Q: The target is a bacterial DUF503 domain-containing protein, with this sequence: MTIGLLQVEMLLLETRSLKDKRSVLSRIKNLIRKKFNVAVAELKYGDQWGRTLLGITTLGNDSKIVHQTLGRAEELLEEQIGIQIISRKVELF

The starting minibinder is: MNLDFLFALIKEVKNGPFPARILDVFYEILDEMAEDLEEEEDEEDYEEQRKMIKEAIKMLKEIKKKA

The two are predicted to dock like this:
């Protein structure tokens, strides 16, 4: 059994308030949760409306599939309008 | 999200040694999931998920105490 953790730091280019940020992040987290069998949470920058660090974790029997799932989740984030990924880190355990 | 995923995650966190930093990250993720599920209080499946998440949080705290 392999656990994967993806951490993605993103700029939210169109948010102008924490209320805007909560709405955008809720939509993004729901999209990821519906498409992939993963857990997702904001890990940093909760007090800033233009920046976030998301943690995304999943597990499976095959480390290649775990890595692929996290990669597909990152690609979904890259497709979102108004989001710019500025760093990413993947760890497998 | 399904219960099999949560159960497997809890089991792996309990059985595997992880760096303290990674345990903190797992704790934060599980804690936010528990808060999200409390807002959807109407479903029995969510009650089971909340219970499992709380058990995982308890296990993480115990692992950190022994480290």
């Amino acid at each position: 059994m392999t656990i994967g953790l993806l951490q993605v730091e993103m700029l939210l280019l169109e948010t102008r308030s924490l209320k805007d940020k909560r709405s955008v992040l809720s939509r993004i987290k729901n999209l990821i949760r519906k498409k992939f069998n993963v857990a997702v949470a904001e890990l940093k920058y909760g007090d800033q409306w233009g920046r976030t660090l998301l943690g995304i974790t999943t597990l499976g029997n095959d480390s290649k599939i775990v890595h692929q799932t996290l990669g597909r989740a990152e690609e979904l984030l890259e497709e979102q309008i108004g989001i710019q990924i500025i760093s990413r880190k993947v760890e497998l355990f | 999200m399904n219960l099999d995923f949560l159960f497997a995650l809890i089991k792996e966190v309990k059985n595997g040694p992880f760096p303290a930093r990674i345990l903190d990250v797992f704790y934060e993720i599980l804690d936010e999931m528990a808060e999200d599920l409390e807002e959807e209080e109407d479903e029995e499946d969510y009650e089971e998920q909340r219970k499992m998440i709380k058990e995982a949080i308890k296990m993480l705290k115990e692992i950190k105490k022994k480290a």

A: Every structure and outcome here is a computer prediction, with no laboratory measurement behind it.

Q: What happens with binder mutations Ile29 to Gln and Glu32 to Asn?

A: The variant is expected to be a weaker binder. Ile29 rests on the target's strand residues Ala39, Ala41, Gly55 and Thr57, while Glu32 forms a salt bridge with target Lys29. The variant cannot be placed reliably, and either mutation could be responsible.

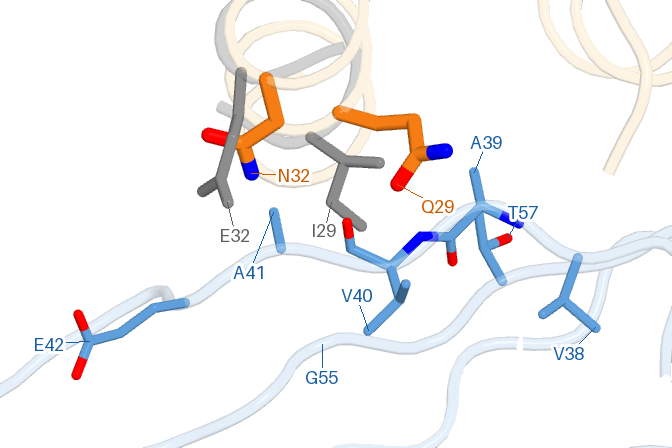
Ile29 to Gln and Glu32 to Asn are overlaid on the earlier pose near target Ala39, Ala41 and Thr57, with old side chains gray, new ones orange and target residues blue. Throughout, dashed lines are the polar contacts of just the one model drawn; the text counts only contacts that most of the models share.

Q: And Phe18 to Asp with Ile29 to Ser?

A: This is expected to hurt badly. Binder Phe18, in a loop, normally lies against target Ile3 and Phe93. The variant's position is again uncertain, plausibly because two hydrophobic contacts give way to small polar groups.

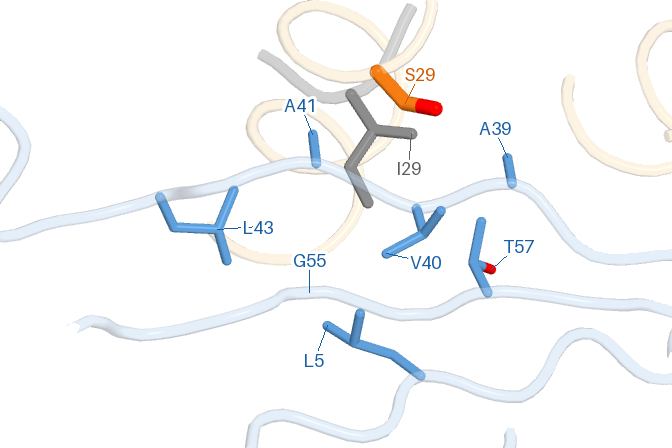
Ile29 to Ser is overlaid on the earlier pose near target Ala39, Ala41 and Thr57.

Q: What about Leu9 to Ala?

A: The modelled interface deteriorates. Leu9, in the binder's first helix, only grazes target Ile3 and Leu59. Alanine sits against Leu59 and other contacts appear, but binder Glu12 loses target Ile3. The larger side chain may support the surrounding packing.

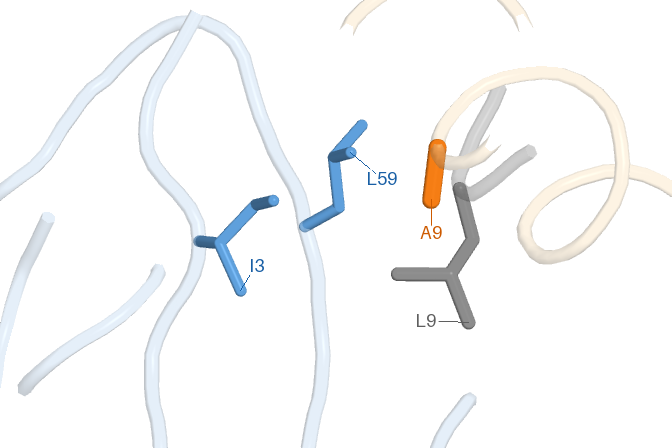
Leu9 to Ala is shown with target Ile3 and Leu59.

Q: Suppose Phe5 and Phe18 both become Leu?

A: Predicted binding is essentially unchanged, so the starting design remains the parent sequence. Binder Leu5 keeps target Asn37, Val38 and Ala39 but gives up Thr58 and Leu59, while Leu18 keeps Phe93 and loses Ile3. Smaller hydrophobic residues seem adequate in this combination.

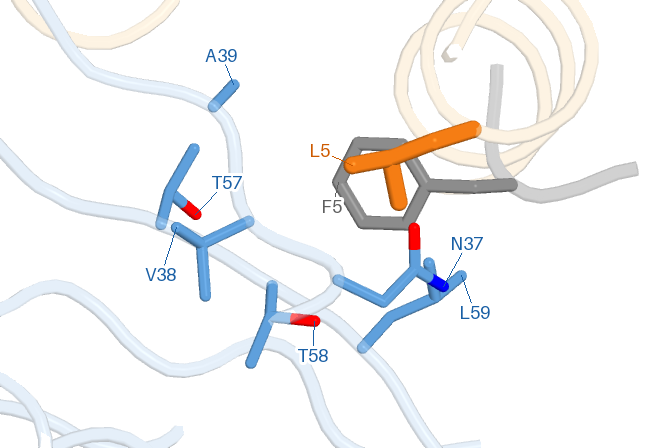
Phe5 to Leu is shown with target Asn37, Val38, Ala39 and Leu59.

Q: How does Asp36 to Leu fare?

A: It is expected to help, and this variant becomes the parent sequence. Asp36, in the binder's second helix, forms a salt bridge with target Arg33, whereas leucine packs against that arginine. Exposed salt bridges often gain little because water competes for the charges, so covering arginine's hydrocarbon stem may be worth more.

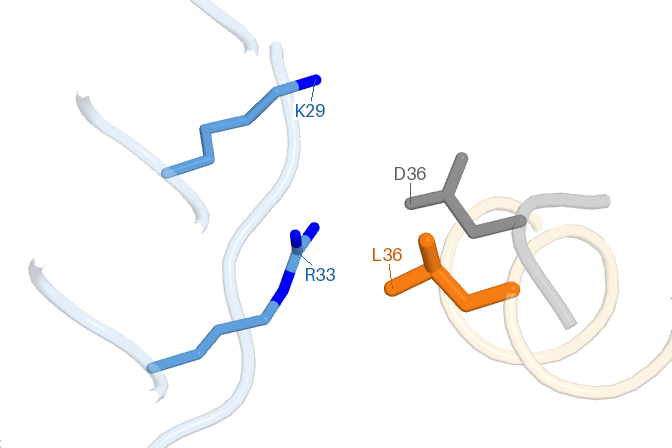
Asp36 to Leu is shown with target Lys29 and Arg33.

Q: What do Glu28 to Asn and Met33 to Glu do?

A: The modelled interface improves, and both are carried forward. Binder residue 28 only brushes target Ala41 and Leu43 in either form. Glu33 keeps methionine's contact with target Ala39, adding a salt bridge to Arg33 and a hydrogen bond to the Val40 backbone. These are plausible sources of the gain, though neither mutation is isolated and the first helix's contacts also shift.

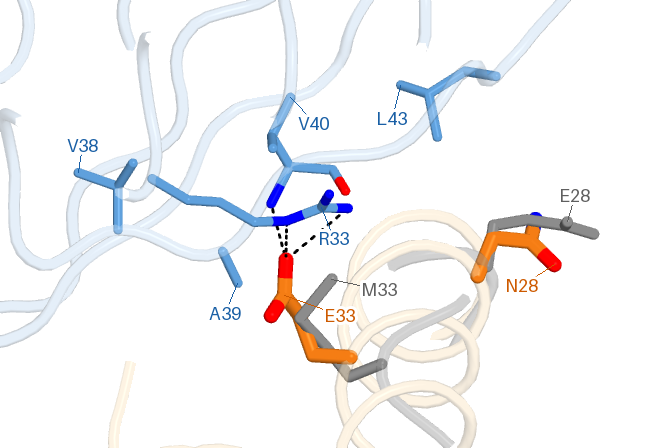
Met33 to Glu and Glu28 to Asn are shown with target Arg33, Ala39, Val40 and Leu43.

Q: And Glu12 to Lys?

A: The variant is expected to be a much weaker binder. Glu12 lies against target Met1, Ile3 and Leu59. Lysine hydrogen-bonds to that methionine's backbone and keeps Ile3 but loses Leu59, and binder Phe18 slips off Ile3. The charge reversal may unsettle nearby packing.

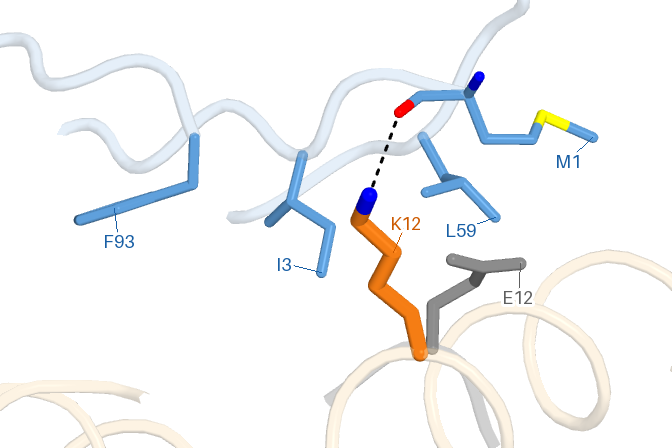
Glu12 to Lys is shown with target Met1, Ile3 and Leu59.

Q: What about Ile22 to Val with Ala56 to Gly?

A: The modelled interface deteriorates sharply. Binder residue 22 touches target Phe93 either way, and residue 56, in the third helix, has no lasting target contact. Only binder Glu12's contact with target Leu59 disappears, which explains little. Glycine could loosen the helix, or valine could fill its space less well.

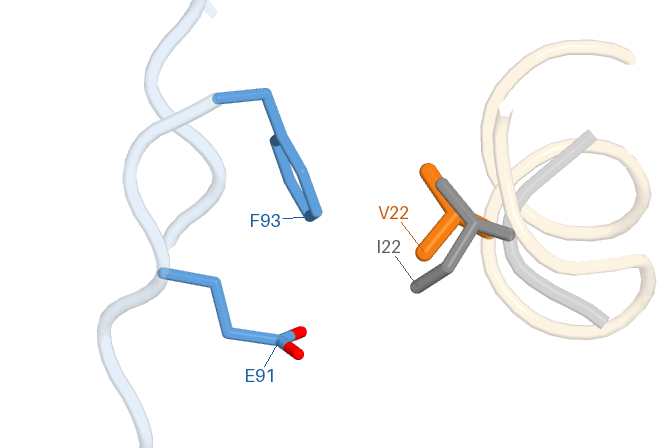
Ile22 to Val is shown with target Glu91 and Phe93.

Q: How about Asn28 to Ile with Met59 to Thr?

A: Together they are expected to hurt. Binder Ile28 turns a glancing contact with target Leu43 into real packing, but binder Leu9 loses target Ile3. The binder's residue 59 stays off the interface, so threonine, a poorer helix former, may act through the fold.

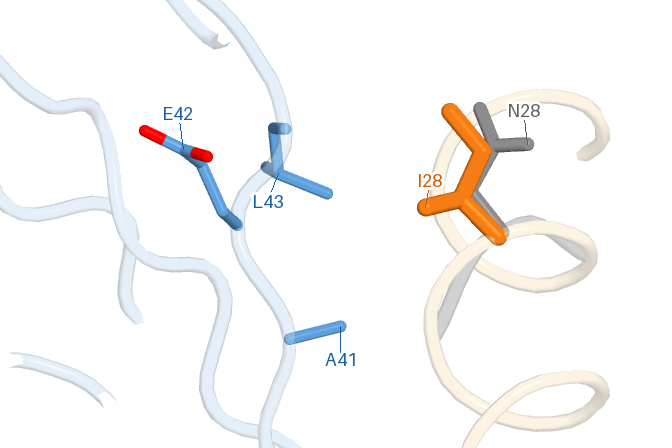
Asn28 to Ile is shown with target Ala41, Glu42 and Leu43.

Q: And Leu9 to Ile with Glu33 to Lys?

A: A far weaker binder is expected, with no dependable binding arrangement. In the parent sequence, Leu9 touches target Ile3 and Thr58, and Glu33 pairs with target Arg33. Lysine would replace that attraction with repulsion, although the isoleucine may contribute too.

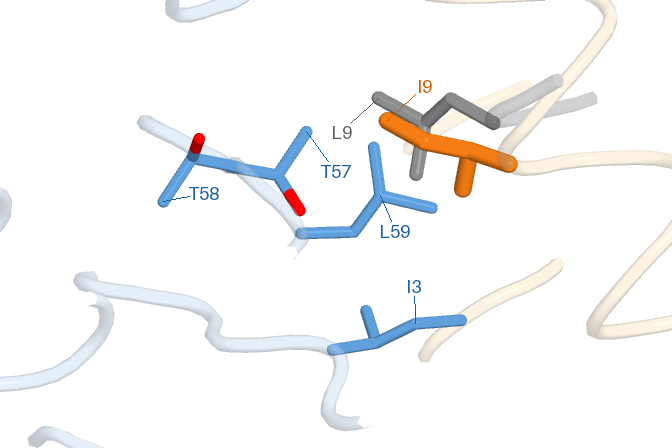
Leu9 to Ile is shown with target Ile3, Thr58 and Leu59.

Q: What happens with Asp4 to Ala and Asn28 to Ile?

A: This variant is expected to be a stronger binder and becomes the parent sequence. Binder Ile28 again meets target Leu43, a good hydrophobic match, although binder Glu33 loses its hydrogen bond to target Val40. Residue 4 makes no persistent target contact, but alanine may steady the first helix. Ile28's two outcomes suggest that the accompanying mutation matters.

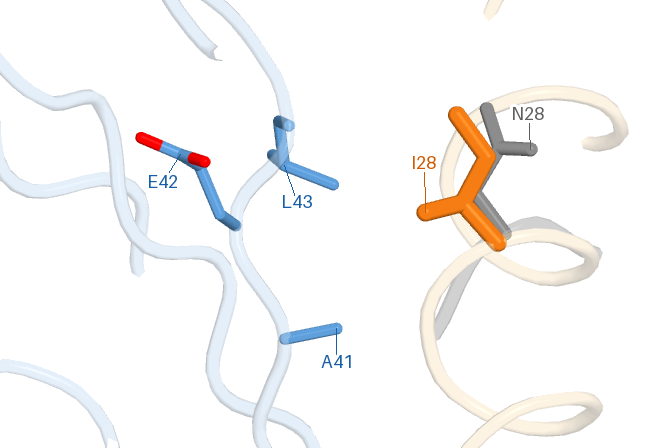
Asn28 to Ile is shown with target Ala41, Glu42 and Leu43.

Q: What does Glu12 to Lys do in this parent sequence?

A: It is expected to hurt. Lysine again hydrogen-bonds to the backbone of target Met1, and now keeps both Ile3 and Leu59. Losing Leu59 therefore cannot explain both results, and the contacts leave the preference for glutamate unexplained.

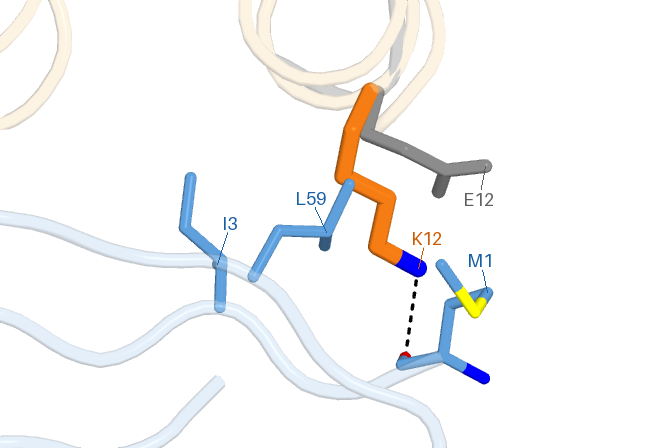
Glu12 to Lys is shown beside target Met1, Ile3 and Leu59.

Q: And Phe5 to Leu with Ile22 to Val?

A: The modelled interface deteriorates markedly. Binder residue 5 trades target Leu59 for Val38, while Val22 still touches Phe93. Binder Leu9 and Glu12 also lose target Ile3 and Leu59, respectively. Both variants containing Val22 fare badly, which casts suspicion on it without isolating it.

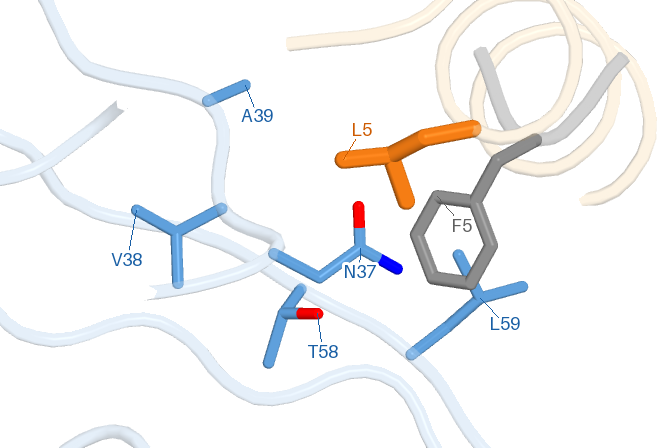
Phe5 to Leu is shown with target Asn37, Val38 and Leu59.

Q: What about Leu23 to Ile with Asp45 to Phe?

A: These are expected to hurt greatly. Neither binder position, in the second helix and a loop respectively, contacts the target consistently before or after. Yet binder Leu9 and Phe18 lose target Ile3, and Glu12 loses Leu59, suggesting an indirect effect through the binder's shape.

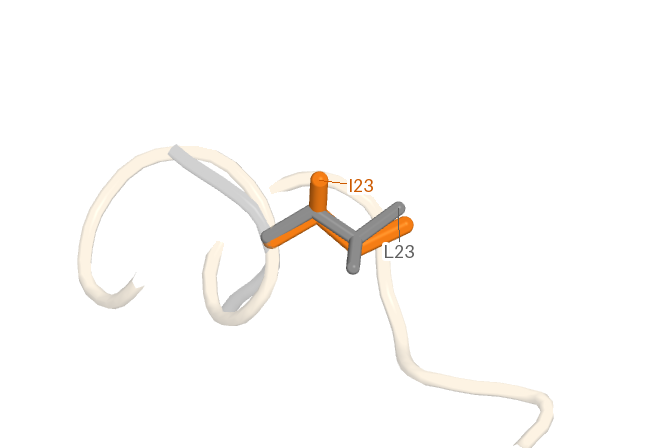
Leu23 to Ile is shown, with no target residue near enough to draw.

Q: How do Leu9 to Ile and Val25 to Ala fare?

A: The variant is expected to be a weaker binder. Binder Ile9 keeps target Leu59 but loses Ile3 and Thr58, while Ala25 keeps target Leu43 but loses Leu5. Thinner hydrophobic coverage of the strands is a likely cause.

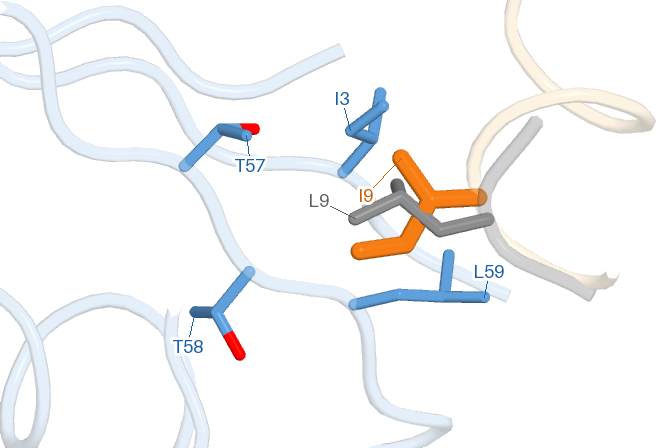
Leu9 to Ile is shown beside target Ile3, Thr58 and Leu59.

Q: And Phe5 to Leu with Ala34 to Leu?

A: The modelled interface deteriorates. Binder residue 34 stays clear of the target, while residue 5 again swaps target Leu59 for Val38, and binder Met1 loses Val38 and Ala39. Leu5 was tolerated earlier, so its cost may depend on context, or Leu34 may be responsible.

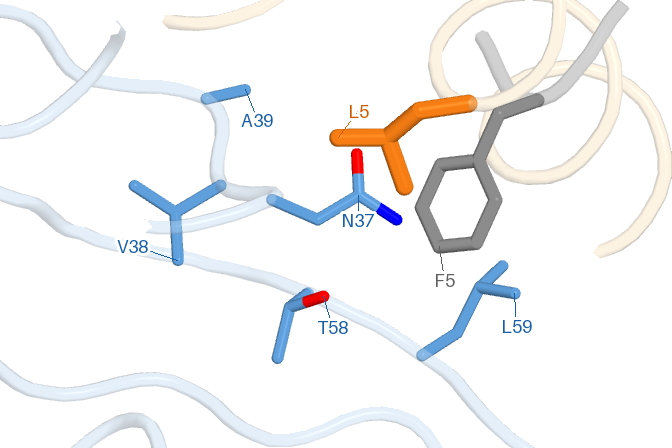
Phe5 to Leu is shown beside target Val38, Ala39 and Leu59.

Q: Which design is best overall, and what does this target want?

A: The best carries Asp4 to Ala, Glu28 to Ile, Met33 to Glu and Asp36 to Leu. It is expected to be a much stronger binder than the start, with a confidently modelled interface. Its sequence is: MNLAFLFALIKEVKNGPFPARILDVFYIILDEEAELLEEEEDEEDYEEQRKMIKEAIKMLKEIKKKA

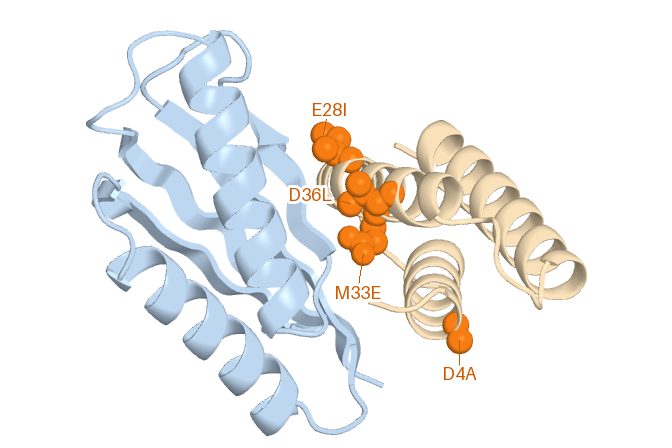
The final complex has the target in pale blue, the binder in pale orange and the changed side chains as orange spheres.

A: The predictions favor hydrophobic coverage of the target's strands. Binder Ile29 spans target Ala39, Ala41 and Thr57, while Val25 and Ile28 meet Leu43. Binder Phe18, Ile22 and Phe26 gather around target Phe93, and Phe5 and Leu9 cover Leu59.

Beside this patch, they favor acidic binder residues 32 and 33 facing target Lys29 and Arg33, with leucine at 36 against that arginine. Binder Arg21 pairs with target Glu91, though its role is untested.

The clearest mutations to avoid are binder Glu12 to Lys and Leu9 to Ala. Paired mutations also argue, less directly, against polar residues at 29, lysine at 33, smaller side chains at 22 and 25, and changes away from the interface that could disturb the binder's fold.